Researcher: Which surface of the target does this binder cover?

Modeller: A mostly helical face of a plant pectinesterase, where acidic side chains border a patch of small and nonpolar residues, with a loop at one edge. Every structure and binding effect here is a computer prediction rather than a measurement.

Researcher: The target sequence is: METSFLGLALAATLILQFSTPINSSFSATTSLPSRNTYIEYIKTSCYNSTFYPKLCYHTLVIYASTIKTSPKLLAKTALNVSLINTNSASRLMIRVSKIPGLEPRVVAATLDCLEEVGDSVYELQRSMEEIGHAGGSDFSKAMSDVETWVSAALTDDDTCLDGFAEEVVNKKVTAIVKRHIQRIARLTSNALALVNRYASTQANLP

The starting minibinder, 79 residues long, is: MSLKMLKKLLAKGIKFAKKVIEHHREHRHHHGHEHNHGLDEMIEIAKRVVELFLEYDIDYLTPEEIEELRELLEALRAM

Structure prediction before any mutation:
């Protein structure tokens, strides 16, 4: 809602009649963002940047008041949503590993996926630490580090899914695992896209 | 960071870049899916991830790993 100095200088006499302060009142009245503005920011960001825009919107809109219109807070919140859900998936995999009577191939896939999801948690934690310090003279390098951590987490999730993609036995267990891991992979994919969006908006600053 | 962790991260970065290239080739095959801004974002991310590993003069990269990273970067830049 900023006007250029040229606009202010040239329009001072004309525009003052409409934006007098009232004056500034026009600006004050219309410049306070509402929750609708915050919701629209999240929706637009999700639909313009992510592979899974419905999931992105529905999981992030509840944080609209926290995120406001900050690209950094949008990315951090998406990472945190991924981390929370990946932790839950890790706990699920622990419970699955304790189910007696699973076929040996399902047991092997479960143990591999438990390791992959555990790695994903660690990498998302590292990404959260790194993005928190981003914004100084090392911004571009810091954001590349963040993207490396998050892409590794996504790769872990995908690797777990690949291990379960061919399993046709123990269908109930396999279906539950695939649903939960697909969800965290999609959340992490969306977070990565929003991280990249944030990196792009700051990288253009002189 | 330990050498073991660095090598795991490198392997994941390579796998990620390959997945992005695979997705791009599938998208070009299906012209009906033109509106996918997420793929453009992933291409840019994959470039930066590969560049990061190549930019650091890390004694731990083998000639084979360096060649693979360069090939991936060339493919990504051509997209």
């Amino acid at each position: 809602m900023e006007t250029s100095f040229l606009g202010l200088a040239l329009a001072a006499t004309l525009i003052l009649q409409f934006s007098t302060p009232i004056n500034s009142s026009f600006s004050a009245t219309t410049s306070l963002p509402s929750r609708n503005t915050y919701i629209e920011y999240i929706k637009t960001s999700c639909y313009n940047s992510t592979f899974y825009p419905k999931l992105c919107y529905h999981t992030l809109v509840i944080y609209a008041s926290t995120i406001k219109t900050s690209p950094k807070l949008l990315a951090k919140t998406a990472l945190n949503v991924s981390l929370i859900n990946t932790n839950s998936a890790s706990r699920l995999m622990i419970r699955v590993s304790k189910i007696p009577g699973l076929e040996p191939r399902v047991v092997a896939a479960t143990l591999d996926c438990l390791e992959e999801v555990g790695d994903s948690v660690y990498e998302l934690q590292r990404s959260m630490e790194e993005i928190g310090h981003a914004g100084g003279s090392d911004f571009s390098k810091a954001m590349s580090d963040v993207e490396t951590w998050v892409s590794a987490a996504l790769t872990d999730d995908d690797t777990c899914l690949d291990g379960f993609a061919e399993e046709v036995v123990n269908k109930k267990v396999t279906a539950i695992v695939k649903r939960h891991i697909q969800r965290i992979a999609r959340l992490t994919s969306n977070a990565l896209a929003l991280v990249n969006r944030y990196a792009s908006t700051q990288a253009n600053l002189p | 960071m330990s050498l073991k962790m660095l090598k795991k991260l490198l392997a994941k970065g390579i796998k990620f870049a390959k997945k992005v290239i695979e997705h791009h080739r599938e998208h070009r095959h299906h012209h009906g899916h033109e509106h996918n801004h997420g793929l453009d974002e992933m291409i840019e991310i994959a470039k930066r991830v590969v560049e990061l590993f190549l930019e650091y003069d890390i004694d731990y990269l083998t000639p084979e790993e360096i060649e693979e990273l360069r090939e991936l970067l060339e493919a990504l830049r051509a997209m």

Is binding up, down or flat after the binder mutations p.Leu39Trp + p.Val49Lys?

Modeller: Far down, by prediction. Binder Leu39 originally rests against target Phe51, and binder Val49 against target Thr148. This candidate has no reliable pose. Extra bulk or a partly buried charge could be responsible, but the two cannot be separated.

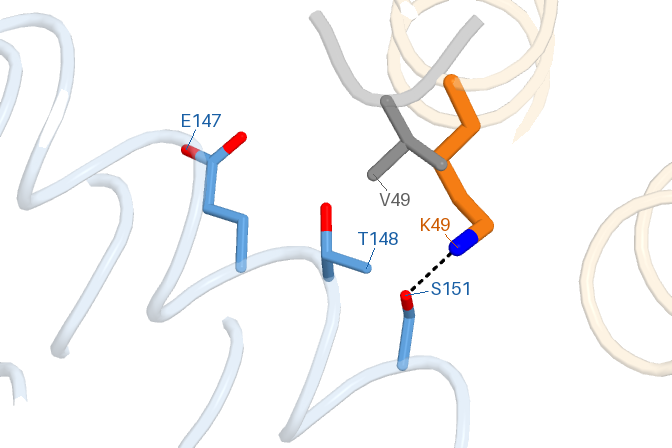
Binder p.Val49Lys near target Glu147, Thr148 and Ser151, with the old side chain gray, the new one orange and target residues blue. These views use one predicted model apiece and draw its polar contacts as dashes; the text counts only contacts that most of the models share.

Researcher: Is the interaction likely to be reinforced by p.Phe53Gln?

Modeller: No, it is predicted to stay about as it is. Binder Phe53 touches target Thr148, whereas glutamine finds no lasting partner. Binder Met1 and Val49 also lose contacts, so this packing seems dispensable. The start remains the best design so far.

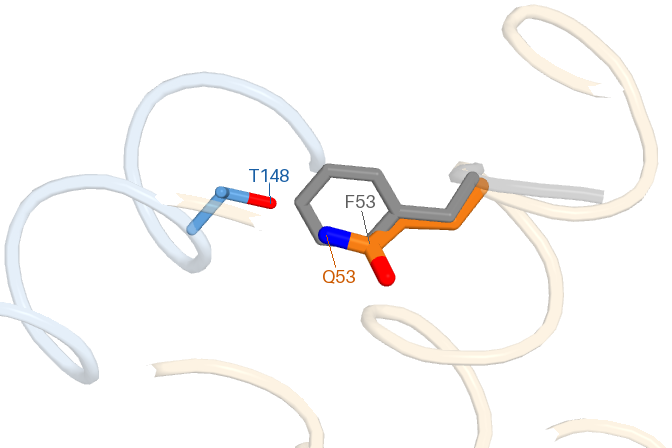
Binder p.Phe53Gln beside target Thr148.

Researcher: How would p.Ile45Val + p.Arg48Tyr change engagement with the target?

Modeller: It greatly weakens predicted engagement. Binder Val45 keeps isoleucine's contacts with target Glu147, Leu192 and Asn196. However, binder Arg48 makes a salt bridge to Glu147 and a hydrogen bond to Asn196, and tyrosine only grazes both. Those lost bonds are a plausible cause, though the binder's first helix also sheds contacts.

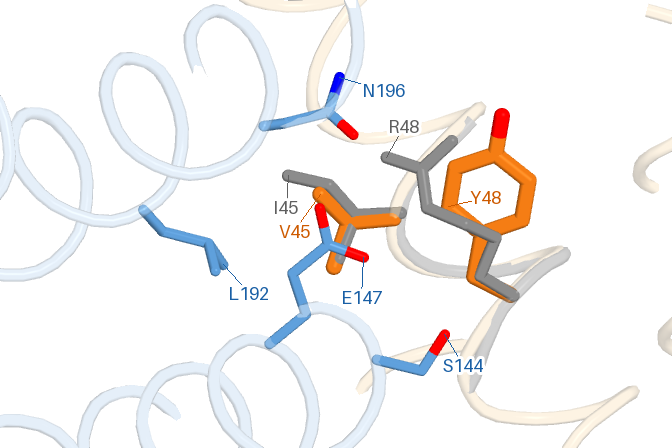
Binder p.Ile45Val + p.Arg48Tyr among target Ser144, Glu147, Leu192 and Asn196.

Researcher: Can I order p.Lys19Thr + p.Met42Ile without worrying about losing binding?

Modeller: No, binding is expected to drop. Threonine loses binder Lys19's salt bridge to target Asp162. Binder Met42 lies against target Phe51, Ser189 and Leu192, while the shorter, branched isoleucine merely brushes Phe51. Either loss of reach could matter.

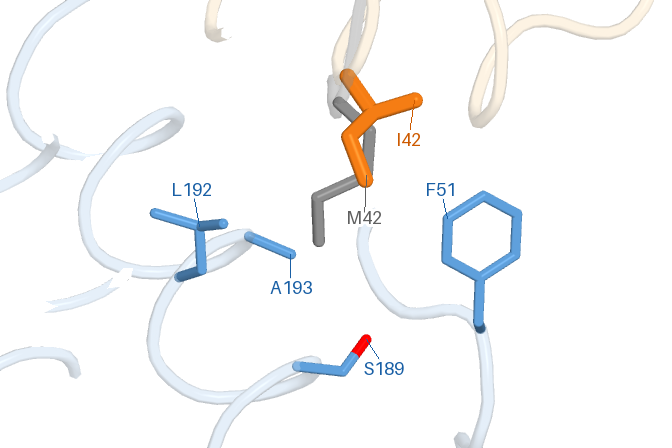
Binder p.Met42Ile near target Phe51, Ser189, Leu192 and Ala193.

Researcher: Is p.Ile45Val alone expected to enhance or reduce affinity?

Modeller: It is expected to enhance it greatly, making this the best design so far. Valine meets the same target residues, Glu147, Leu192 and Asn196, with one carbon fewer, perhaps letting the helix settle better. Binder Glu41 gains contacts with target Ser49 and Ala193, binder Lys19 switches from target Asp162 to Asp158, and binder Met42 leaves target Ser189. This also points to p.Arg48Tyr as the harmful half of the earlier pair.

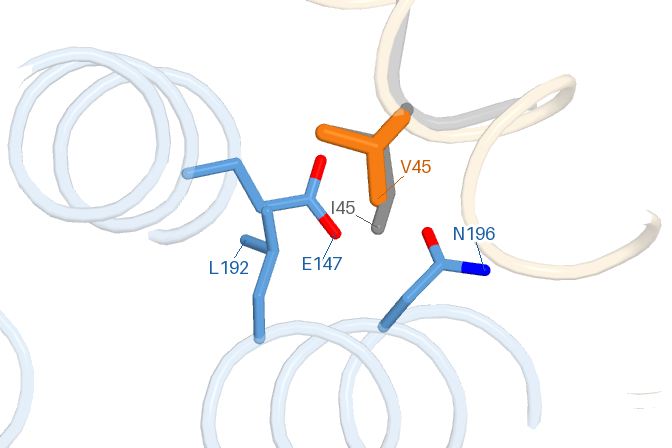
Binder p.Ile45Val against target Glu147, Leu192 and Asn196.

Researcher: With that valine carried forward, is binding up, down or flat after p.Phe16Met?

Modeller: Predicted binding is far down. Binder Phe16, on the first helix, sits against target Ser151 and Leu192, and with methionine the binder cannot be placed reliably. A flexible nonpolar chain apparently cannot replace the broad, rigid ring.

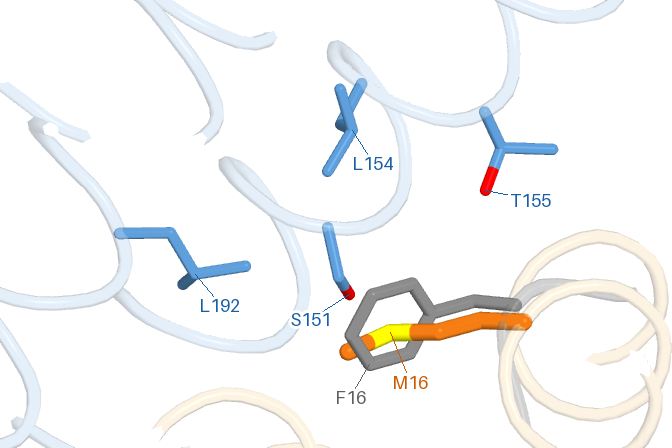
Binder p.Phe16Met overlaid on the earlier pose, near target Ser151, Leu154, Thr155 and Leu192.

Researcher: Is p.Phe16Val + p.Asn36Ile likely to reinforce the interaction?

Modeller: No, it is predicted to undermine it severely, leaving no dependable pose. Valine probably fills too little of the ring's space, in keeping with the methionine result. But binder Asn36, a loop residue touching target Phe51, changes too and may share the blame.

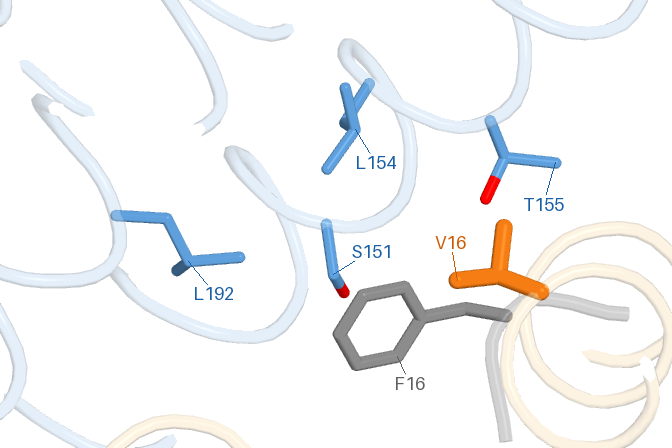
Binder p.Phe16Val overlaid on the earlier pose, near target Ser151 and Leu192.

Researcher: What would p.Met42Phe do to engagement?

Modeller: It sharply weakens modelled engagement. Binder Met42 fits among target Phe51, Leu192 and Ala193, and the phenylalanine candidate finds no convincing placement. This spot seems to suit a slender, flexible chain, which would also explain isoleucine's poor contact there.

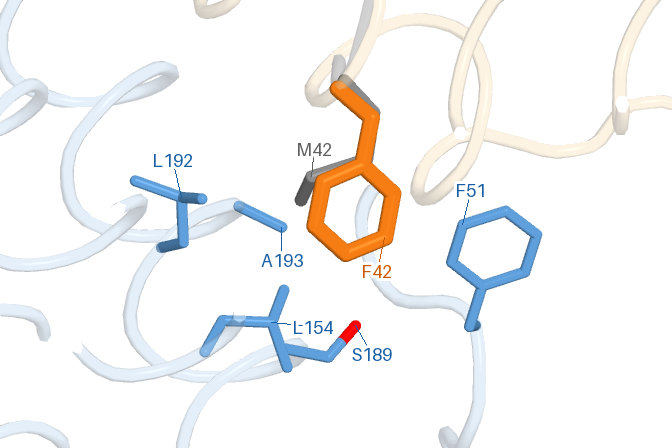
Binder p.Met42Phe overlaid on the earlier pose, near target Phe51, Leu192 and Ala193.

Researcher: Could I order p.Lys12Leu + p.Phe16His and count on keeping binding?

Modeller: No, predicted binding falls steeply, and the pose is uncertain. Binder Lys12 forms salt bridges with target Asp119, Glu123 and Asp156 while lying along Ala152 and Thr155. Leucine cannot pair with those acids, but the phenylalanine is gone too, so neither mutation is isolated.

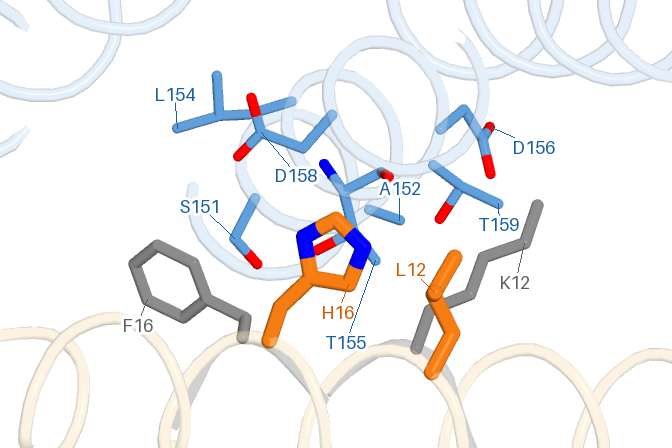
Binder p.Lys12Leu + p.Phe16His overlaid on the earlier pose, near target Ser151, Ala152, Thr155 and Asp156.

Researcher: Should p.Phe16His + p.Leu52Ile be affinity-enhancing or affinity-reducing?

Modeller: It is expected to be reducing, and the binder sits differently. Binder His16 contacts target Thr155 and hydrogen-bonds to Asp158, leaving phenylalanine's former site. Binder residue 52 moves from target Lys141 and Ser144 to Glu147, Ser151 and Leu192. The polar ring may prefer polar neighbours, though either mutation could drive the shift.

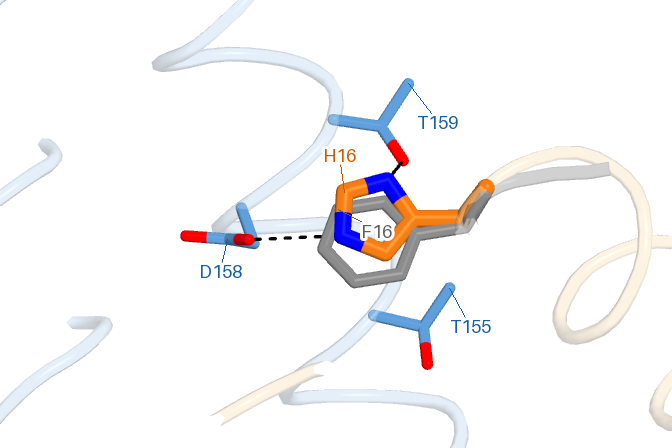
Binder p.Phe16His near target Thr155, Asp158 and Thr159, with the old binder overlaid on the new pose.

Researcher: Up, down or flat after p.Lys12Tyr + p.Glu41Thr?

Modeller: Far down in the prediction, with no trustworthy pose. Tyrosine removes the positive charge facing the target's acidic cluster. Threonine replaces binder Glu41, which touches target Ser49 and Ala193 and hydrogen-bonds to Asn196. Both candidates lacking binder Lys12 fare badly, suggesting that its charge matters, although each carries a second mutation.

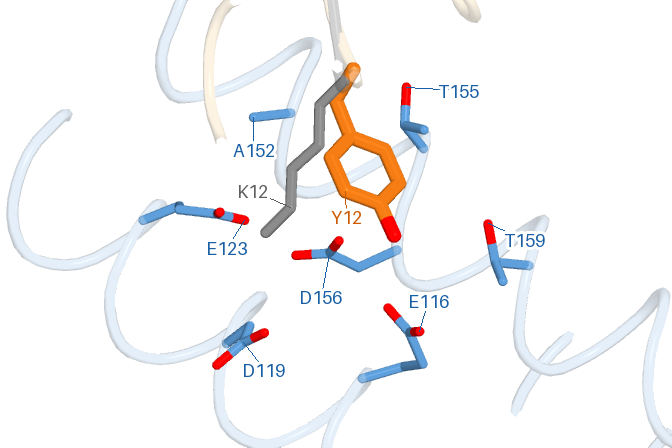
Binder p.Lys12Tyr overlaid on the earlier pose, near target Asp119, Glu123 and Asp156.

Researcher: Is the interaction likely to be reinforced by p.Leu39Glu + p.Glu41Ala?

Modeller: Yes, it is predicted to be reinforced, and this becomes the best design so far. Binder Glu39 touches target Phe51 as leucine does. Binder Ala41 gives up the hydrogen bond and nestles against target Ala193 and Asn196. Further along, binder Leu52 gains target Asp145 and binder Tyr56 gains target Lys141, while binder Met1 and Leu9 each lose a contact. A small side chain may let the second helix seat better, but the credit belongs to the pair.

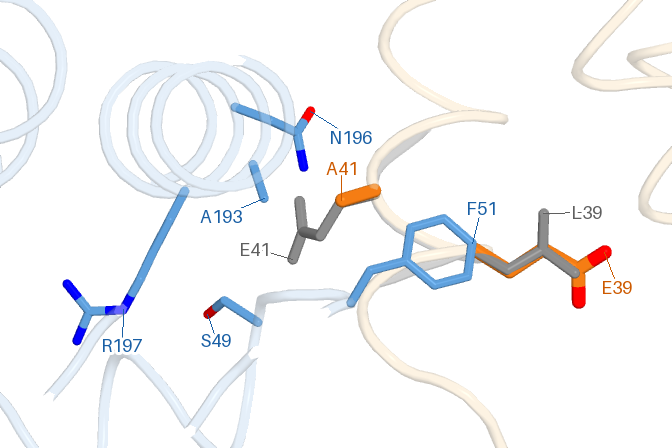
Binder p.Leu39Glu + p.Glu41Ala near target Ser49, Phe51, Ala193 and Asn196.

Researcher: Building on that pair, how would p.Gly38Pro change engagement?

Modeller: It leaves computed engagement about unchanged, so it is not kept. Binder Gly38, near the start of the second helix, only skims target Ser49, Thr50 and Phe51. Proline presses against them, but binder Asn36 and His37 lose contacts with target Phe51 and Asn48, possibly cancelling the gain.

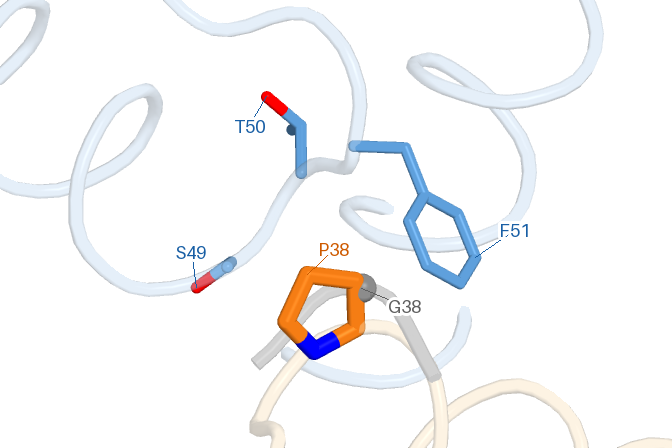
Binder p.Gly38Pro beside target Ser49, Thr50 and Phe51.

Researcher: Can I order p.Gly38Ala + p.Ala41Ser without risking binding?

Modeller: Yes, binding is expected to hold steady, though the best design so far stands. Binder Ala38 meets target Thr50 and Phe51, and binder Ser41, still small, retains target Ala193 and Asn196. Binder Asn36 gains hydrogen bonds to the target backbone as binder His37 loses its own, which looks like an even trade.

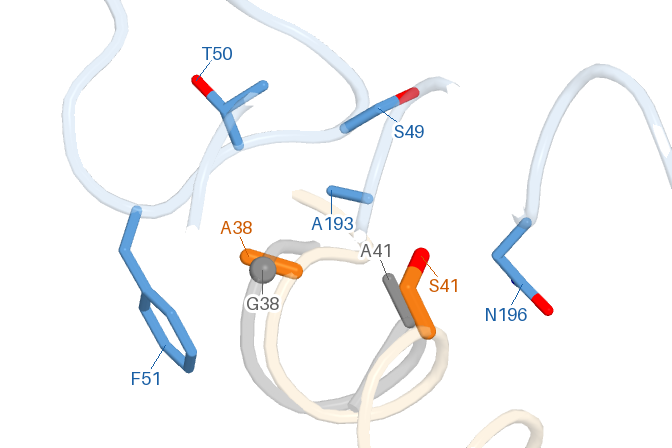
Binder p.Gly38Ala + p.Ala41Ser near target Thr50, Phe51, Ala193 and Asn196.

Researcher: Is p.His23Asp + p.Glu39Gln expected to enhance or reduce affinity?

Modeller: It is expected to do neither, and is not carried forward. Aspartate loses binder His23's contact with target Phe51, while binder Gln39 touches that ring as glutamate does. The salt bridge from binder Lys19 to target Asp158 also disappears, suggesting that it is not essential.

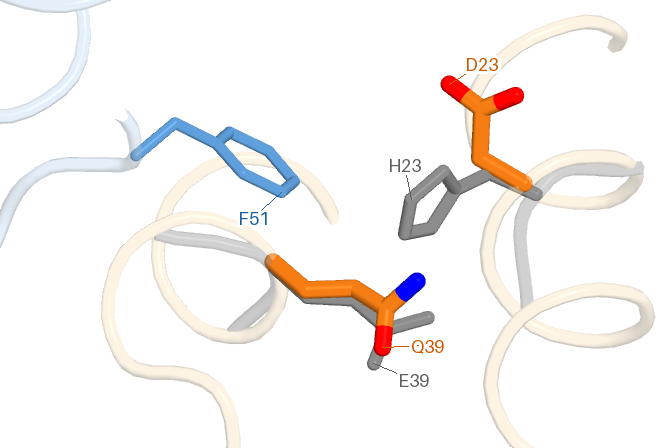
Binder p.His23Asp + p.Glu39Gln around target Phe51.

Researcher: Which design is best overall?

Modeller: The one carrying p.Leu39Glu + p.Glu41Ala + p.Ile45Val, predicted to bind far better than the start. Its sequence is: MSLKMLKKLLAKGIKFAKKVIEHHREHRHHHGHEHNHGEDAMIEVAKRVVELFLEYDIDYLTPEEIEELRELLEALRAM

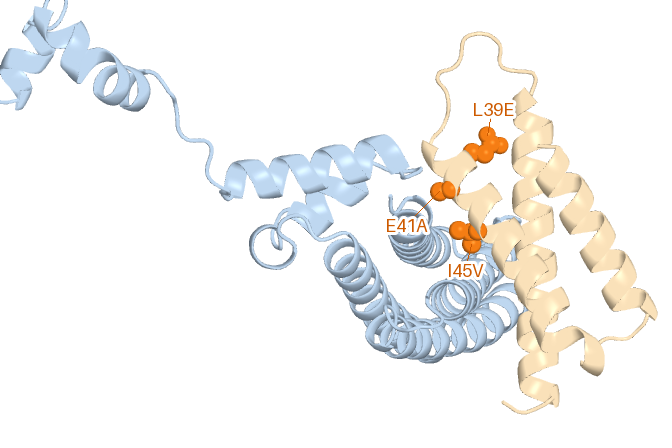
The whole final complex, with the target pale blue, the binder pale orange and side chains that differ from the start as orange spheres.

Researcher: What does this target want from a binder?

Modeller: On the binder's first helix, the predictions favor Phe16 against target Ser151 and Leu192. They also favor a positive binder Lys12 facing target Asp119, Glu123 and Asp156, although that evidence comes from paired mutations. On the second helix, they favor flexible binder Met42 between target Phe51 and Leu192, compact binder Val45, and binder Arg48 bonding to target Glu147 and Asn196. A small side chain probably suits binder position 41, while positions 23, 38 and 53 tolerate the changes tried, and 39 accepts glutamate or glutamine.

The predictions argue against replacing binder Phe16, putting aromatic rings at binder positions 42 or 48, or removing the charge at 12. Tryptophan at 39 together with lysine at 49 is also disfavored.